The target is an HTH araC/xylS-type domain-containing protein from Pseudomonadota.

Target sequence: MSESTLYHSFRQVTRMSPLQYQKKLRLLEARRLMLAEGLDAATASYRVGYESPSHFSREYSRMFGAPPRADVTQLRGVAAVSATA

Starting nanobody, numbered sequentially along the chain: QVQLVETGGGLVQAGGSLRLSCAASGSTSSLYNMGWFRQAPGKEREFVATIFVINGSTYYADSVKGRFTISRDNGKNMVYLQMHSLKPEDTAIYYCAARGLLYLAVLGFTSYWGQGTQVTVSS

Modelled complex:
């Protein structure tokens, strides 16, 4: 199977390229590390394979709609509200 | 599904102001944040501003902080970007974006984008 054929089949099933899918998985794991393990954004970015925390932050923001610190701060606040209910 | 429609783009001189609007329709009750991204020719789409639905907190890119204000009208599912002191560097297609509360979706079902509105700032 050609590389081109595999790429198109992947896009038809996932609605994204294999590279976009890999980025999504990295960003989800980075978010988990920050939320569950308390890592800061720079450390989480390196853990999931980014060479640049600023590049990580741009891609994170595109995916989650907010920069890493803002997103994590908001998510911790939502969890705290839910726990008190 | 959520549909997003931007309005308010146009041509403005440097130092001028514009107000962008984004109307959200569809399954809007579980949104996490709504906001704006922009894309200049030859550049990647970049974060501009976001507002979180549950508590109204706002965040801005450094390049627009102090000049742009994001706000939300909960009753009509409208989000606004008030832009002041516009510069030629602000020229871009501005996209409304929304993210659903379920951020564990691997297939990106919670990401929504509008079609974009052109903002052109002339010197």
């Amino acid at each position: 199977m050609s590389e081109s054929t595999l790429y198109h089949s992947f896009r038809q099933v996932t609605r994204m390229s294999p590279l976009q899918y890999q980025k999504k998985l990295r960003l989800l794991e980075a978010r988990r590390l920050m939320l569950a393990e308390g890592l800061d954004a720079a450390t989480a970015s390196y853990r999931v394979g980014y060479e640049s925390p600023s590049h990580f932050s741009r891609e994170y923001s595109r995916m989650f709609g907010a920069p890493p610190r803002a997103d994590v701060t908001q998510l911790r606040g939502v969890a705290a509200v839910s726990a008190t209910a | 599904q959520v549909q997003l429609v931007e309005t308010g783009g146009g041509l403005v001189q440097a130092g001028g102001s514009l107000r962008l609007s984004c109307a959200a329709s569809g399954s809007t009750s579980s949104l996490y944040n709504m906001g704006w991204f922009r894309q200049a020719p030859g550049k990647e789409r970049e974060f501009v501003a976001t507002i979180f639905v549950i508590n109204g907190s706002t965040y801005y890119a450094d390049s627009v902080k102090g000049r742009f204000t994001i706000s939300r009208d909960n009753g009509k599912n409208m989000v606004y970007l008030q832009m002041h002191s516009l510069k030629p560097e602000d020229t871009a297609i501005y996209y409304c974006a929304a993210r659903g509360l379920l951020y564990l979706a691997v297939l990106g079902f919670t990401s929504y984008w509008g079609q974009g509105t052109q903002v052109t700032v002339s010197s």

All structures and changes in binding here are computed predictions, not measurements.

Could you assess whether R99K, in the nanobody's CDR3, makes a better or a worse binder?

Prediction: A better binder. R99 hydrogen-bonds to the backbone of target R62 and M63 and lies against M63, F64 and G65. Lysine keeps all of this except the bond to M63, while binder L102 gains contact with target R31. The slimmer, still positive side chain may fit this helix end more easily. This candidate becomes the template, the best design so far, on which further substitutions are made.

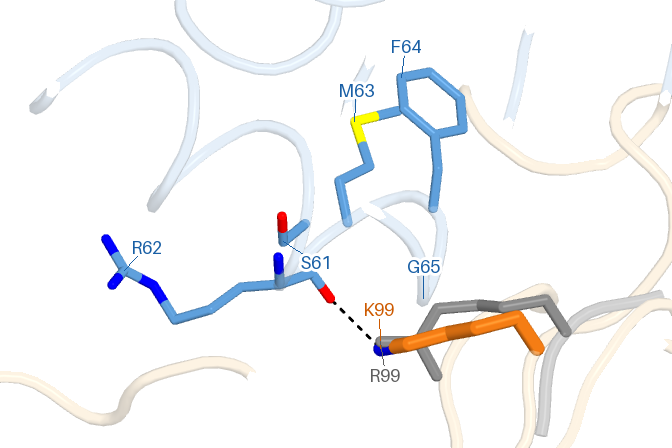
R99K beside target S61 to G65, with the old side chain gray, the new one orange and target residues blue. Only one of the repeated predictions is pictured each time, with dashes for its possible hydrogen bonds; only those that persist from model to model count as bonds in the text.

After N33Q in CDR1 and A105T in CDR3, does the nanobody bind more or less avidly?

Prediction: Much less avidly, it seems, and the template stays. N33 hydrogen-bonds to the backbone of target F64 and touches G65, whereas A105 only grazes target M63. The candidate has no reliable binding geometry. Glutamine may overreach the backbone partner, though the threonine could also contribute.

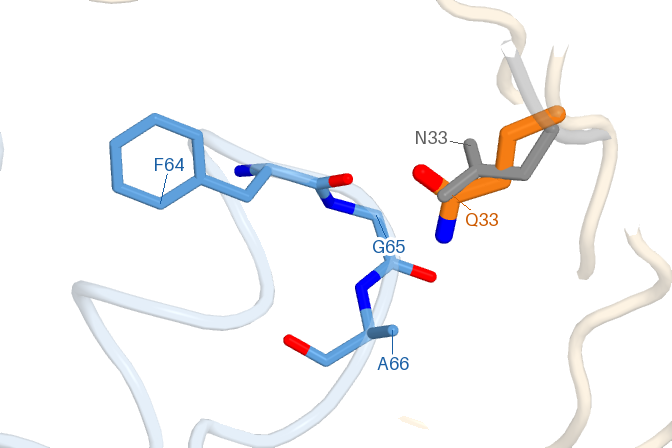
N33Q, laid onto the template's pose, near target F64, G65 and A66.

With N33Y in CDR1 and N55L in CDR2, is binding tightened or loosened?

Prediction: Greatly loosened, by the look of it, with no dependable placement on the target. Both asparagines make hydrogen bonds, N33 to the target's F64 backbone and N55 to its Q74. Leucine cannot make such a bond, and tyrosine is probably too bulky for the place N33 fills.

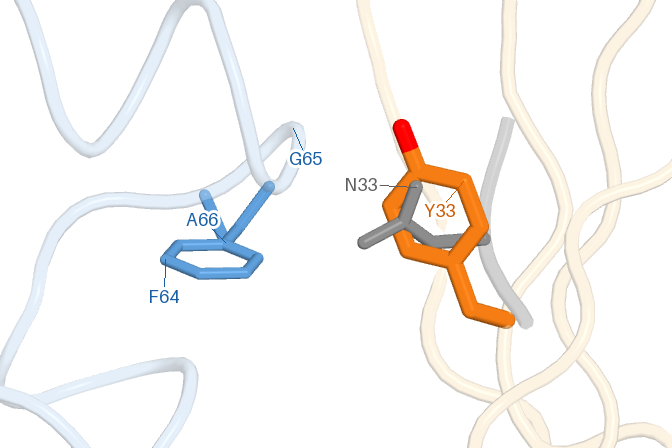
N33Y near target F64, G65 and A66.

What would you expect T50L and F52I, both in CDR2, to do to binding strength?

Prediction: Probably weaken it sharply. T50 hydrogen-bonds to the backbone of target G65 and touches A66, while F52 covers A66, A70 and Q74. The candidate gives up a hydroxyl and a flat ring for branched hydrocarbons, and either loss might explain its uncertain docking.

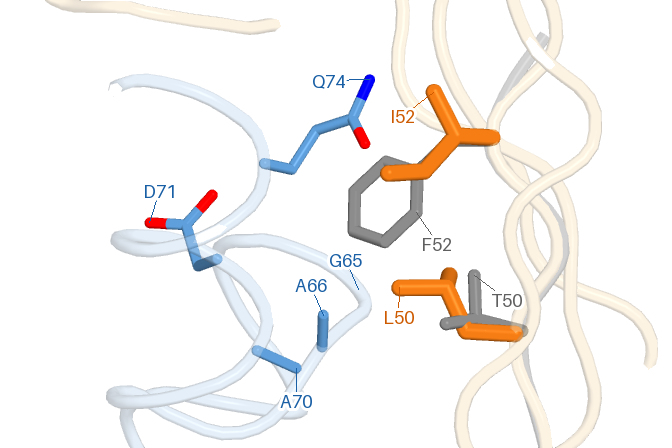
F52I and T50L, laid onto the template's pose, near target G65, A66, A70 and Q74.

Do Y59L in CDR2 and L102I in CDR3 make a better or a worse binder?

Prediction: A far worse binder, whose position is unresolved. Y59 rests on target A70, and L102 on target L28 and R31. Both replacements are hydrophobic, so shape or reach may be what matters at one or both sites.

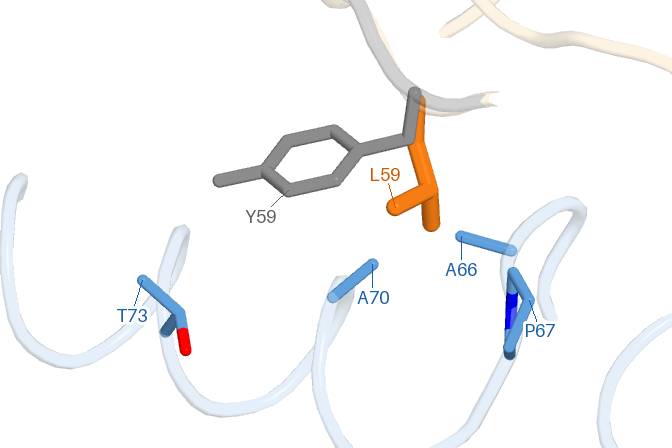
Y59L, laid onto the template's pose, near target A66, P67, A70 and T73.

After F52Q and K99V, does the nanobody bind more or less avidly?

Prediction: Far less avidly, it seems, and no clear complex emerges. Glutamine removes the ring lying over target A66, A70 and Q74. Valine has neither the length nor the amino group with which K99 can reach the target's R62 backbone. Their effects cannot be separated.

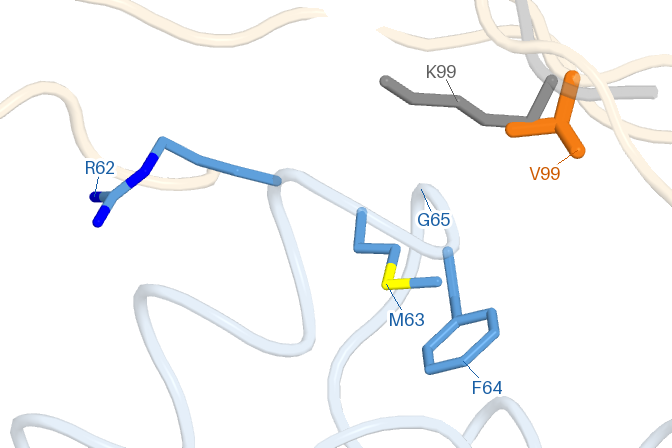
K99V, laid onto the template's pose, near target R62 to G65.

With Y32S in CDR1 and N55D in CDR2, is binding tightened or loosened?

Prediction: Apparently loosened a great deal, leaving the pose in doubt. Y32 hydrogen-bonds to target D71 and lies against D71, Q74 and L75, a surface serine is too small to cover. Aspartate also replaces the amide bonded to target Q74 with a negative charge.

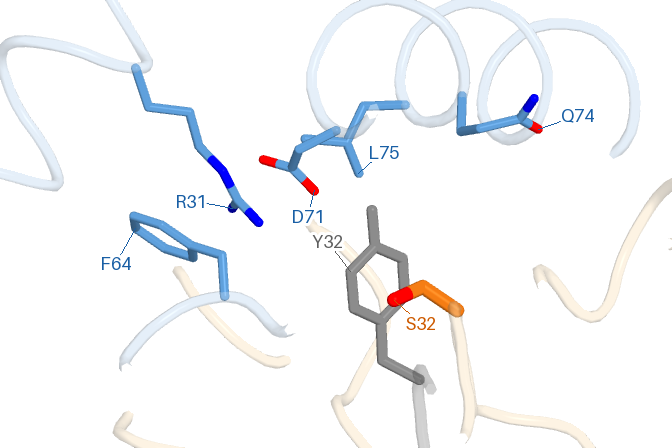
Y32S near target D71, Q74 and L75.

Kindly say what you would expect I54R in CDR2 and A105S in CDR3 to do to binding.

Prediction: Probably strengthen it. I54 has no lasting contact, but arginine reaches out to hydrogen-bond with target Q74 and touch G77. S105 loses alanine's faint contact with target M63. Binder L101, L107 and F109 pick up target L75, L28 and F64 respectively, while K99 leaves M63 and L102 leaves R31. Arginine's long polar reach is a plausible cause, though it is not tested alone. Both substitutions enter the template.

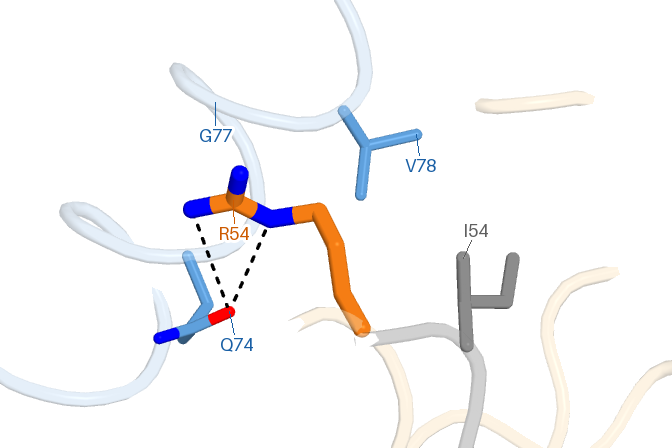
I54R near target Q74, G77 and V78.

Could you assess whether Y32F, with Y103G and T110Q in CDR3, makes a better or a worse binder?

Prediction: A better binder. F32 gives up tyrosine's hydrogen bonds to target D71 but keeps its ring against Q74 and L75, so those bonds appear dispensable. Positions 103 and 110 make no sustained contact before or after. Binder K99 regains target M63, L101 meets V78 and V106 meets Y21, while N55 loses its bond to Q74 and L107 leaves L28. CDR3 may be settling differently, but no single substitution can be credited. All three join the template.

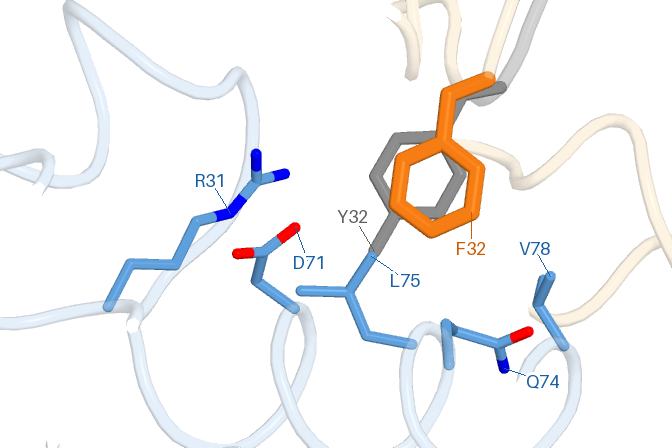
Y32F near target D71, Q74 and L75.

After L101W, G103V and F109H, all in CDR3, does the nanobody bind more or less avidly?

Prediction: Much less avidly, it seems. W101 touches target L75 in place of V78, and V103, like glycine, finds no regular partner. F109 lies against target M63 and F64, but H109 merely brushes M63. Binder K99 also loses M63, and V106 loses target K24. A smaller, more polar ring may suit the methionine and phenylalanine patch poorly, although the other substitutions could share responsibility.

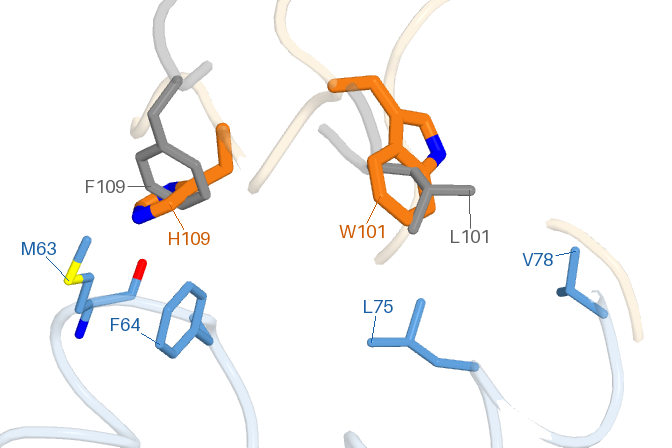
F109H and L101W near target M63, F64, L75 and V78.

With F52Y, Y59E and F109I, is binding tightened or loosened?

Prediction: Severely loosened, by the look of it, with no trustworthy docking. The template's three rings meet target A66 and Q74 (F52), A70 (Y59), and M63 and F64 (F109). An added hydroxyl could crowd the first site, a charge seems ill-suited to the alanine at the second, and isoleucine offers less surface at the third.

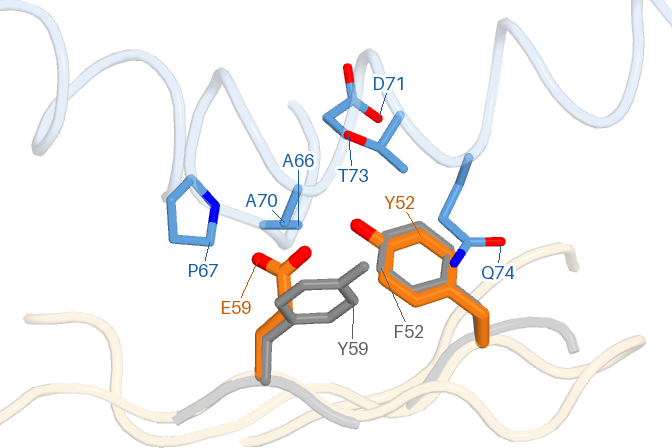
F52Y and Y59E, laid onto the template's pose, near target A66, A70 and Q74.

What would you expect F32L, F52L and the CDR2 substitution S57N to do to binding?

Prediction: Probably weaken it greatly. F32, F52 and S57 all converge on target Q74, the rings by packing and the serine by a hydrogen bond. Smaller leucines and a longer asparagine may disturb that enclosure, though the candidate's geometry is too uncertain to show how.

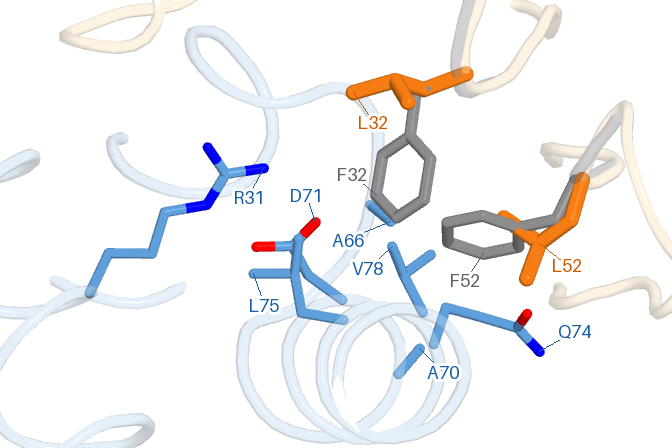
F32L and F52L, laid onto the template's pose, near target A66, Q74 and L75.

Does N33Q alone make a better or a worse binder?

Prediction: A far worse binder, without a settled pose. Glutamine keeps the amide and adds just a methylene group, yet that is enough. N33's hydrogen bond to the target's F64 backbone, close against G65, apparently demands an exact length. This could also account for the earlier result with A105T.

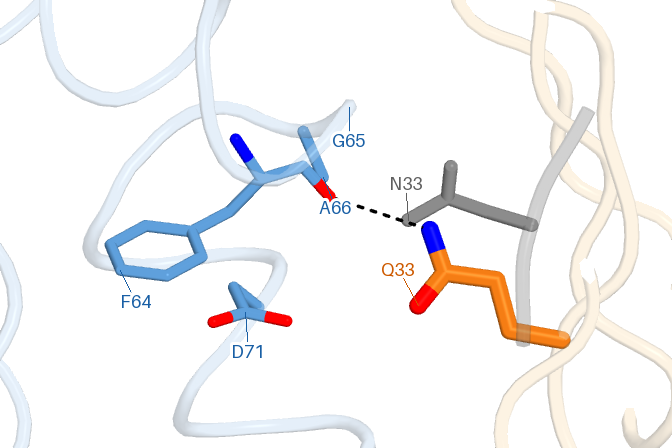
N33Q near target F64, G65, A66 and D71.

After N55S, K99L and G103M, does the nanobody bind more or less avidly?

Prediction: Far less avidly, it seems, and its placement is unclear. N55 now only skims target Q74, and G103 has no stable partner. K99L is therefore the main suspect, since leucine's side chain cannot hydrogen-bond to the target's R62 backbone, but it is not isolated.

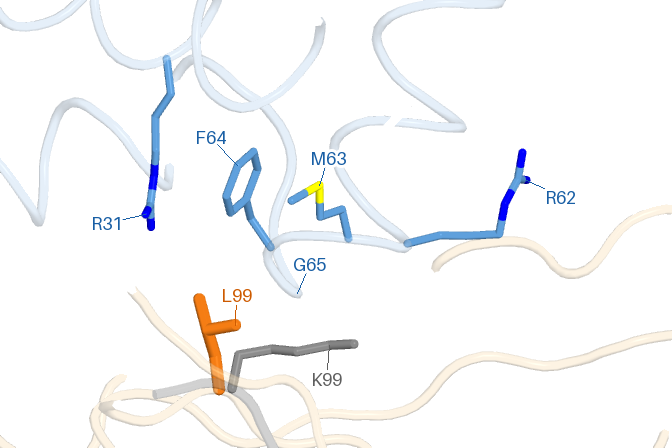
K99L, laid onto the template's pose, near target R62 to G65.

With F32Y and K99R, which restore two starting residues, is binding tightened or loosened?

Prediction: Loosened, by the look of it. Y32 recovers its hydrogen bonds to target D71. R99 adds one to the M63 backbone but no longer packs against that residue. Binder N55 bonds to target Q74 again, while V106 loses Y21, K24 and L25. Extra hydrogen bonds do not guarantee a better design, and the result agrees with the earlier preference for lysine.

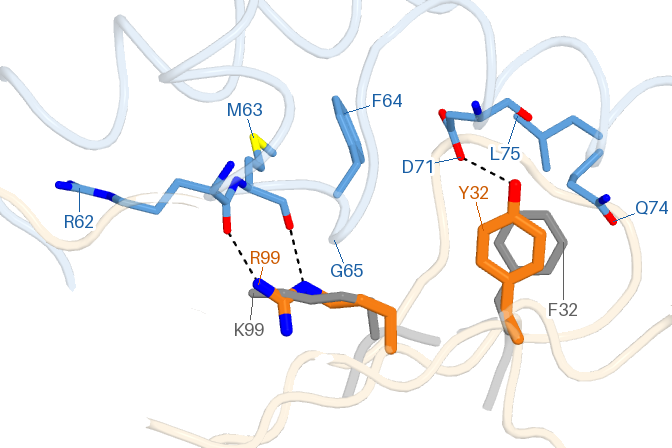
K99R and F32Y near target R62 to G65, D71, Q74 and L75.

Kindly say what you would expect F52H, S57V and Y59W to do to binding.

Prediction: Probably weaken it drastically, with no convincing arrangement of the complex. Histidine puts a more polar ring where F52 meets target A66 and Q74, valine removes the hydroxyl bonded to Q74, and tryptophan enlarges the ring on A70. Keeping these positions aromatic is seemingly not enough, at least when S57 changes too.

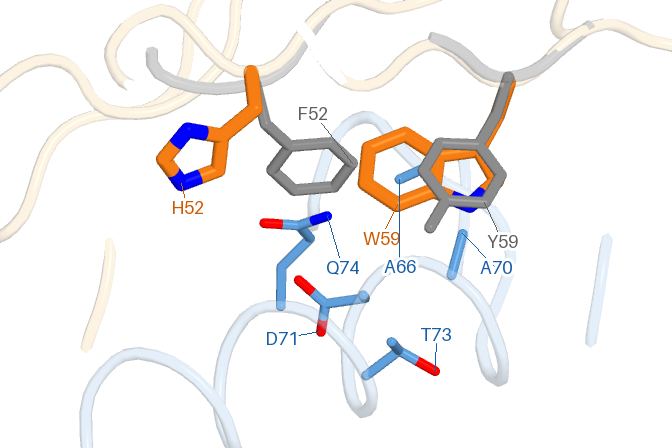
F52H and Y59W, laid onto the template's pose, near target A66, A70 and Q74.

Do F52L and K99I make a better or a worse binder?

Prediction: A much worse binder, with no well-defined pose. The candidate loses both the ring over target A66 and Q74 and the amino group near the R62 backbone. Aliphatic side chains at 99 fare badly throughout, although always in company with other substitutions.

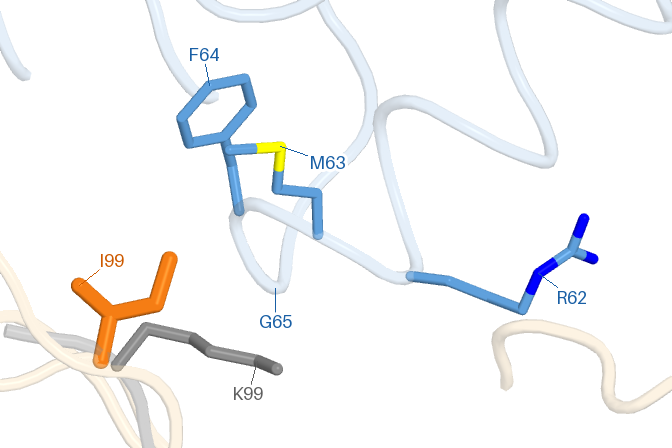
K99I, laid onto the template's pose, near target R62 to G65.

After K99H, does the nanobody bind more or less avidly?

Prediction: Less avidly, it seems. Histidine still touches target F64 and G65, but hydrogen-bonds to the M63 backbone instead of R62 and stops packing against M63. Binder N33 loses G65. V106 moves from target Y21 and K24 to L35 and a backbone bond with R31, and F109 gains L28. These gains do not compensate, suggesting that a short, mostly neutral ring serves less well than lysine's flexible, charged chain.

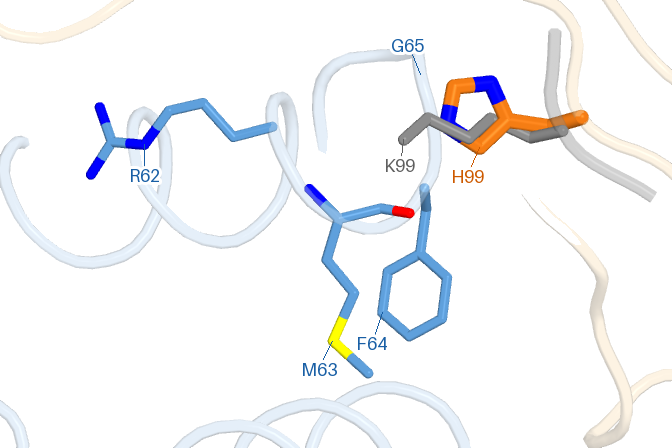
K99H near target R62 to G65.

With V106N in CDR3, is binding tightened or loosened?

Prediction: Seemingly neither. V106 lies against target Y21, K24, L25 and L28, whereas asparagine makes no persistent contact. Binder N55 regains its hydrogen bond to target Q74. The contacts do not clearly explain the tie, but the valine's packing appears dispensable. The template keeps V106.

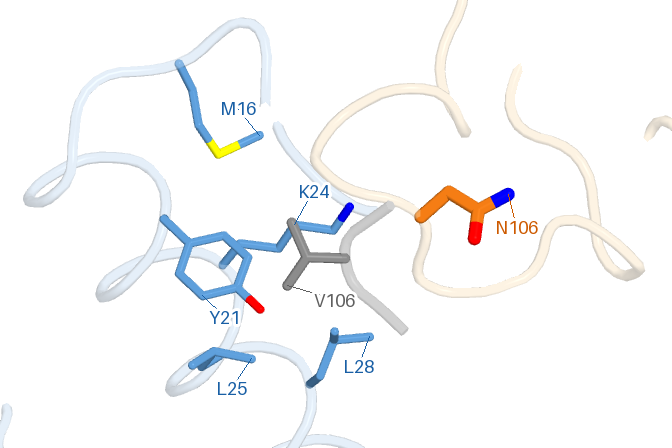
V106N near target Y21, K24, L25 and L28.

The best design carries Y32F, I54R, R99K, Y103G, A105S and T110Q. It has a confidently modelled interface and is predicted to bind far better than the start.

Final sequence: QVQLVETGGGLVQAGGSLRLSCAASGSTSSLFNMGWFRQAPGKEREFVATIFVRNGSTYYADSVKGRFTISRDNGKNMVYLQMHSLKPEDTAIYYCAAKGLLGLSVLGFQSYWGQGTQVTVSS

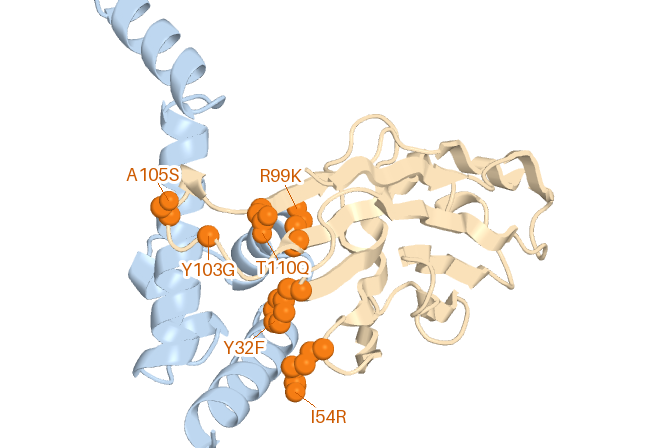
The whole final complex, with the target pale blue, the binder pale orange and side chains that differ from the start as orange spheres.

The predictions favor a binder that meets the exposed backbone of target R62 to G65 with precisely sized polar groups. The firmest evidence is for asparagine over glutamine at binder position 33 and for lysine over arginine or histidine at 99. T50 bonds to the same stretch. Framework residues, never varied here, complete this region: E44 forms a salt bridge with target R62, R45 makes a backbone hydrogen bond to it, and F37 and F47 supply packing.

Around it, the predictions favor aromatic rings: binder F32 on target Q74 and L75, F52 on A66 and Q74, Y59 on A70, and F109 on M63 and F64. They also favor polar partners for Q74, supplied by R54 and S57. These preferences rest on grouped substitutions, so they are less certain individually. The contacts of V106 and the hydrogen bonds to target D71 look optional. The changes to avoid are lengthening N33, making position 99 aliphatic, replacing F52, and trading the other rings for small or polar side chains.